Interviewer: The target is ribosome recycling factor from Gammaproteobacteria: MAQLIHILLPSFLRRVMRAYEAKAIIRDSGADLSRIGRSRNWRLSANREQLTALIHELEQTDEPSWRWVLTKLKESRGQLTQKELVNLVSRNPGISVKELVSLASCTIGEARAAIDIYEWQDD

The starting design is a 63-residue minibinder: MKEIIKELKEIHDKLWKIYYLLFLKDASEEEIDERIKEHGKGAKEMEDLLIRMDEIIEELEKQ

Where do they meet?

Designer: The binder's three helices face an arginine-rich site, including target Arg14, Tyr20, Lys23 and Arg27 in helices, Arg35 in a strand, and Met17 and Arg40 in loops. All structures and binding outcomes here come from computation, not measurement.

Interviewer: Binder Lys44 in helix 3 sits near the like charge of target Arg40. What is the expected outcome of K44R?

Designer: Probably unchanged binding, so the start remains the incumbent, our best design so far. The arginine lies near target Arg14 and Arg40, presumably leaving the repulsion unrelieved.

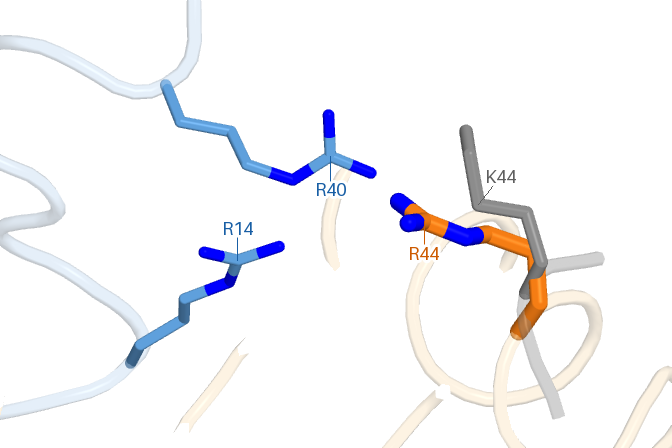
K44R beside target Arg14 and Arg40, with the old side chain gray, the new one orange and target residues blue. The close-ups each come from a single predicted structure, whose polar contacts are dashed; some don't hold up in repeat predictions, and the text doesn't count them.

Interviewer: Binder Glu58 in helix 3 forms salt bridges with target Lys23 and Arg27. Is E58Q bad news for binding?

Designer: Yes, predicted binding suffers. The design has no reliable bound arrangement to inspect, but a neutral amide plausibly cannot replace the charge attracting those basic residues.

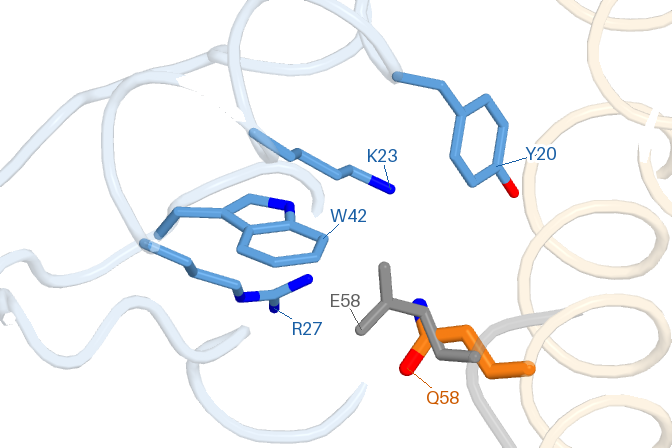
E58Q with target Tyr20, Lys23, Arg27 and Trp42.

Interviewer: Binder Asp54, a turn away, touches target Leu13, hydrogen-bonds to Tyr20 and pairs with Lys23. How does D54I stack up against the incumbent?

Designer: Behind it in predicted binding, with its placement uncertain. Isoleucine offers neither the charge nor the hydrogen bond, which may explain the loss.

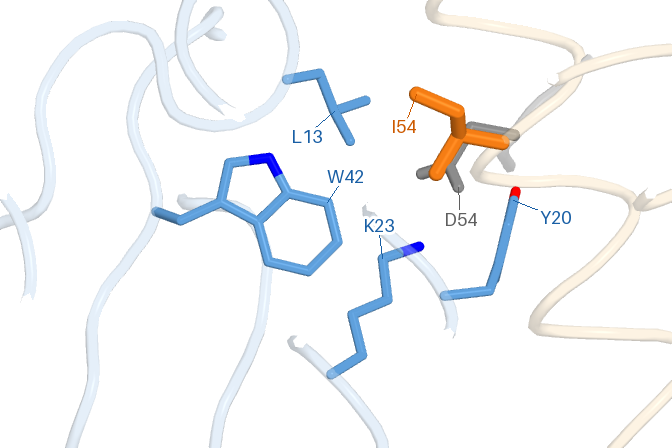
D54I laid onto the earlier design's pose, with target Leu13, Tyr20, Lys23 and Trp42.

Interviewer: Return to binder Glu58 and its bridges to target Lys23 and Arg27. Predict the consequence of E58D.

Designer: Probably no change in engagement, so glutamate stays. The shorter aspartate reaches Lys23 but not Arg27, and other contacts shift. Set beside glutamine, this suggests that charge matters more here than reach.

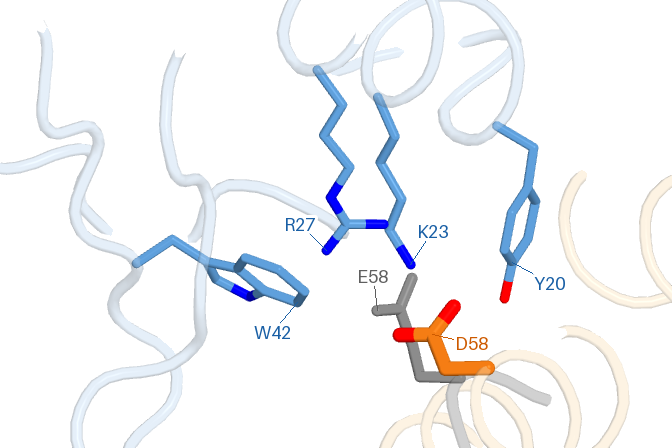
E58D with target Tyr20, Lys23, Arg27 and Trp42.

Interviewer: D54L replaces the binder aspartate that meets target Leu13, Tyr20 and Lys23. Is its effect on affinity positive, negative or null?

Designer: Negative, as modelled, and no dependable complex emerges. Leucine branches differently from isoleucine yet also loses, pointing to the missing carboxylate as the likely cause.

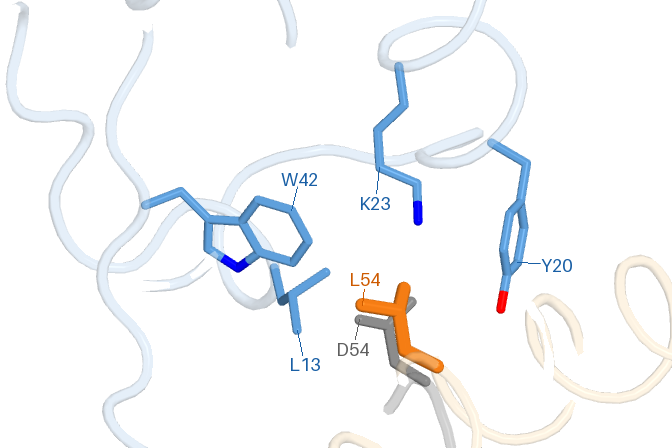
D54L with target Leu13, Tyr20, Lys23 and Trp42.

Interviewer: Binder Lys9 in helix 1 rests against target Tyr20. What should we expect from K9I?

Designer: Probably diminished binding. The prediction cannot place this design with confidence, so the reason is a guess: lysine's long, flexible chain may lie along the ring better than branched isoleucine.

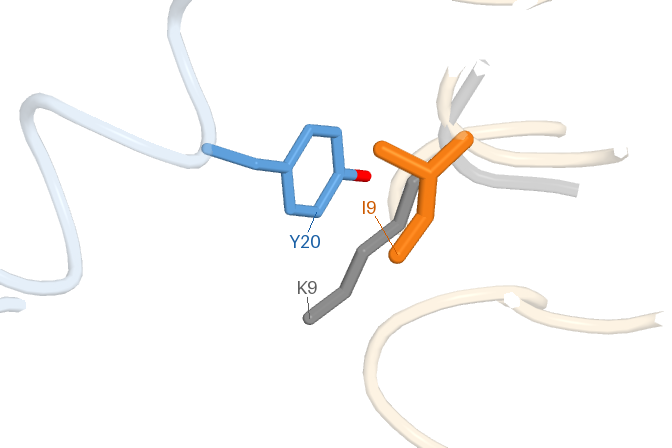
K9I with target Tyr20.

Interviewer: Binder Ile57 in helix 3 also leans on target Tyr20. Is I57Y bad news?

Designer: Yes, computed binding falls, and the new contacts are too uncertain to read. A bulky aromatic ring may crowd the space around the target's tyrosine.

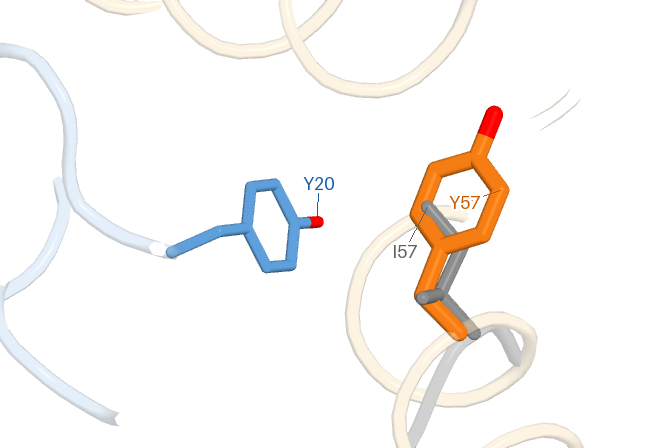
I57Y with target Tyr20.

Interviewer: Binder Trp16 in helix 1 lies against target Leu13 and Arg14. How does W16H compare with the incumbent?

Designer: Ahead in predicted binding, so it becomes the incumbent. Histidine hydrogen-bonds to the backbone of target Leu13 and Arg14 while touching Arg14 and Met17. A small polar ring seems to suit this stretch, where the backbone offers hydrogen-bond partners.

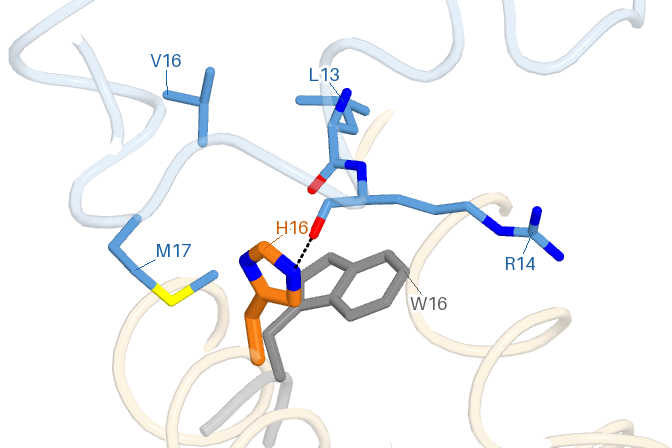
W16H with target Leu13, Arg14, Val16 and Met17.

Interviewer: The binder's own Tyr20, in helix 1, contacts target Met17. Predict what Y20L does to engagement.

Designer: It probably weakens it. Leucine touches target Arg14 and Met17, but binder His16 loses its packing against those same residues. The substitution may therefore gain contact at a useful neighbor's expense.

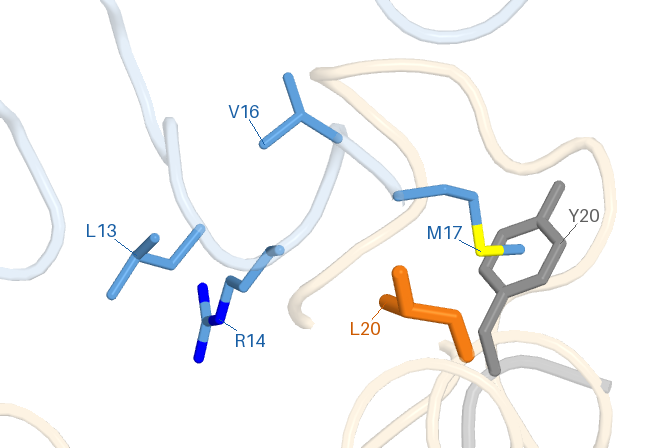
Binder Y20L with target Leu13, Arg14, Val16 and Met17.

Interviewer: Binder Asp13 in helix 1 touches target Arg18 and hydrogen-bonds to the backbone of target Ala19 and Tyr20. Is D13F positive, negative or null for affinity?

Designer: Negative, by prediction. Phenylalanine keeps the Arg18 contact, but the backbone bonds vanish and binder His16 stops packing against target Arg14. This spot probably needs a hydrogen-bond acceptor, which a hydrocarbon ring cannot replace.

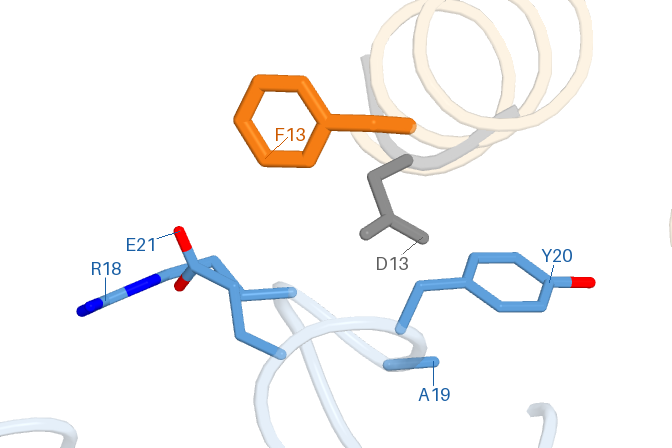
D13F with target Arg18, Ala19, Tyr20 and Glu21.

Interviewer: Binder Ile32 in helix 2 sits against target Arg14. What is the expected outcome of I32M?

Designer: Probably improved binding, making W16H+I32M the incumbent. Methionine spans target Arg14 and Arg15, plausibly because its flexible chain can follow their nonpolar stems. Binder His16 also gains a hydrogen bond to the backbone of target Val16.

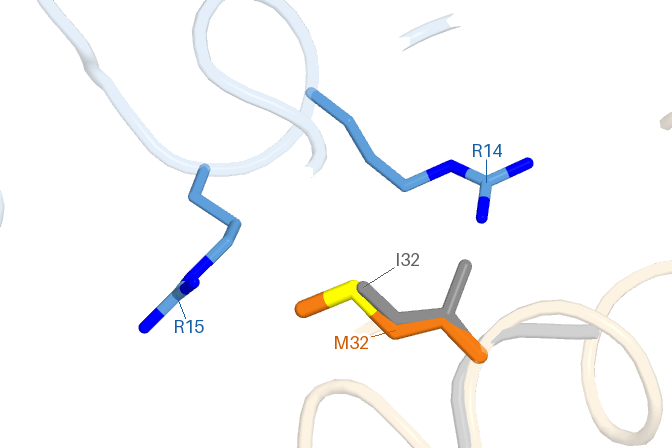
I32M with target Arg14 and Arg15.

Interviewer: In this incumbent, binder Glu47 in helix 3 forms a salt bridge with target Arg14. Is E47D bad news?

Designer: No, good news: predicted binding rises, and the substitution is carried forward. Aspartate bridges target Arg14 and Arg40 and adds a backbone hydrogen bond with Arg40. The charge is unchanged, so the shorter chain probably positions it better.

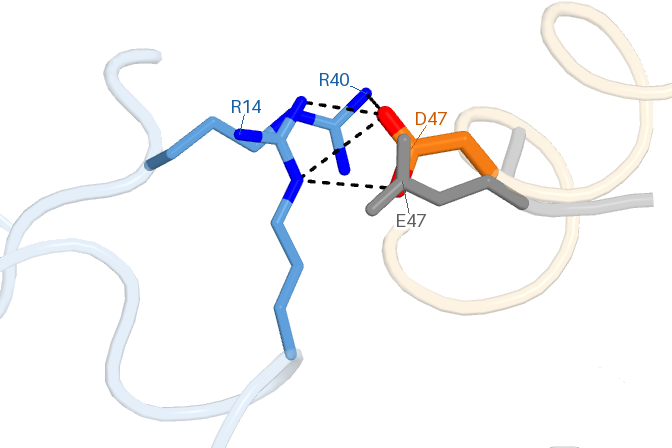
E47D with target Arg14 and Arg40.

Interviewer: Binder Ile57 still rests on target Tyr20. How does I57M stack up?

Designer: Behind the incumbent, as computed. Methionine keeps that contact, but binder Asp13 loses its packing and backbone bond with the same tyrosine. Since I57Y also loses, compact isoleucine may simply fit this space better.

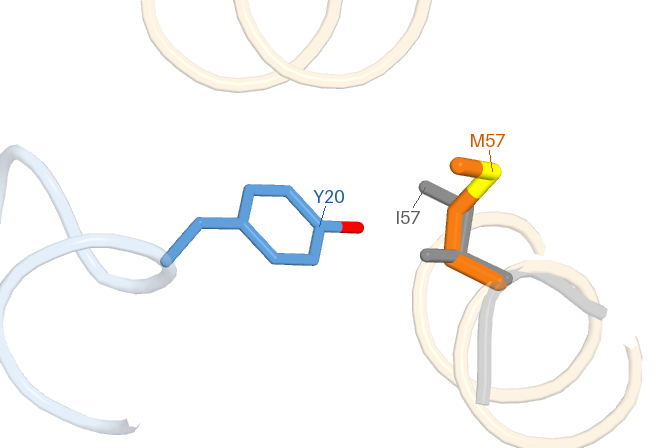
I57M with target Tyr20.

Interviewer: Binder Asp47 now pairs with target Arg14 and Arg40. Predict the consequence of D47Y.

Designer: Probably much weaker engagement. Tyrosine merely leans on Arg14, giving up the salt bridges and the backbone hydrogen bond. These arginines appear to need an acid here far more than extra bulk.

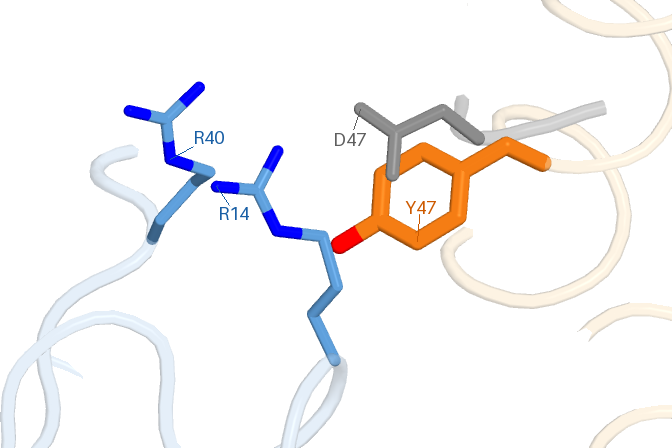
D47Y with target Arg14 and Arg40.

Interviewer: Binder His16 bonds to the backbone of target Leu13, Arg14 and Val16, and touches Arg14 and Met17. Is restoring tryptophan with H16W positive, negative or null?

Designer: Strongly negative for predicted affinity. Tryptophan retains the packing and the Val16 bond but loses those to Leu13 and Arg14. Binder Met32 also slips off target Arg15. Both directions of this swap suggest that the smaller ring fits the backbone better.

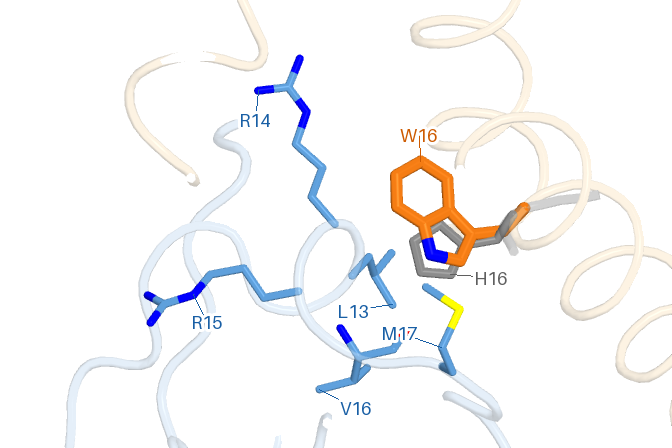
H16W with target Leu13, Arg14, Arg15, Val16 and Met17.

Interviewer: Binder His12 in helix 1 lies against target Tyr20. What do you expect from H12N?

Designer: Probably diminished binding. Asparagine trades that packing for a hydrogen bond to the tyrosine, and binder Asp13 loses its bond to that residue's backbone. The new bond apparently does not repay those losses.

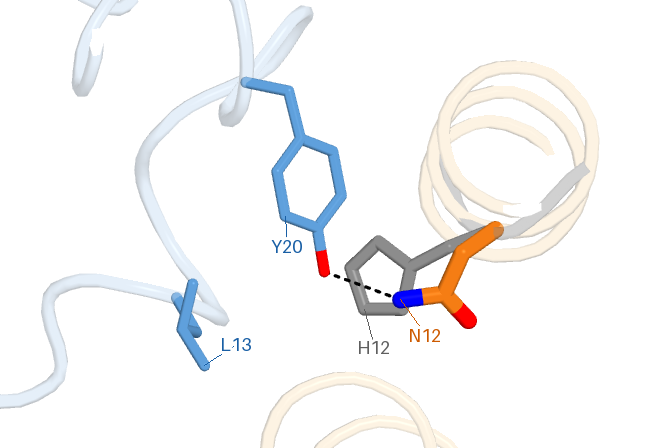
H12N with target Leu13 and Tyr20.

Interviewer: Binder Ile36 in helix 2 only grazes target Arg14. Is I36E bad news?

Designer: Yes, modelled binding suffers badly. Glutamate forms salt bridges with target Arg14 and Arg40, but binder Asp47 loses its bridge to Arg14, and binder Glu29 lets go of target Ser11. The added acid may compete with Asp47, or removing isoleucine may disturb the binder's own packing.

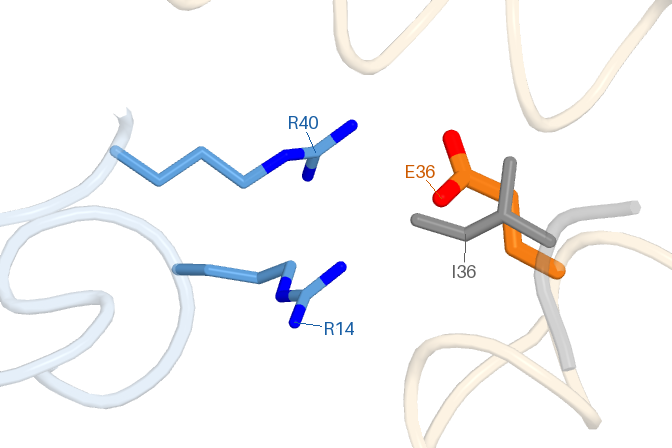
I36E with target Arg14 and Arg40.

Interviewer: Which design comes out best overall?

Designer: W16H+I32M+E47D, with a confidently modelled interface and predicted binding far better than the start's. Its sequence is: MKEIIKELKEIHDKLHKIYYLLFLKDASEEEMDERIKEHGKGAKEMDDLLIRMDEIIEELEKQ

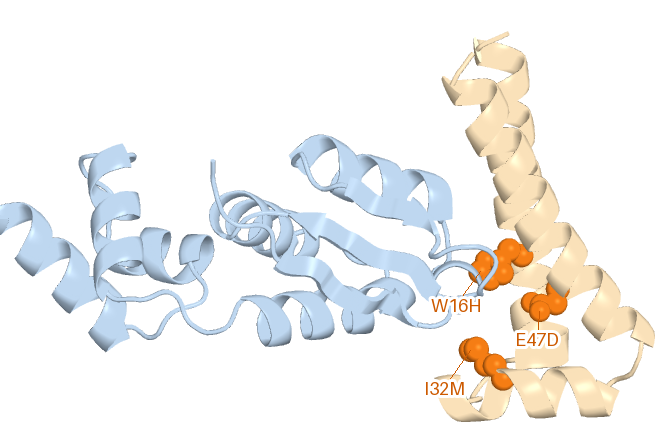
The whole final complex, with the target pale blue, the binder pale orange and the side chains of W16H+I32M+E47D as orange spheres.

Interviewer: What does this target want from a binder?

Designer: The predictions favor precisely placed acids. On the binder, that means a short aspartate at 47 for target Arg14 and Arg40, aspartate at 54 for target Tyr20 and Lys23, and either acid at 58 for Lys23. They also favor polar partners for the target's backbone, supplied by binder Asp13 and His16.

For packing, they prefer flexible binder Met32 along target Arg14 and Arg15, and binder Tyr20 against target Met17. Around the target's Tyr20, they favor keeping binder Lys9, the ring of His12 and compact Ile57.

They argue against replacing those acids with uncharged residues, putting tryptophan at 16 or a longer side chain at 57, and adding glutamate at 36. Even on this positive surface, a new salt bridge has to be weighed against the contacts it displaces.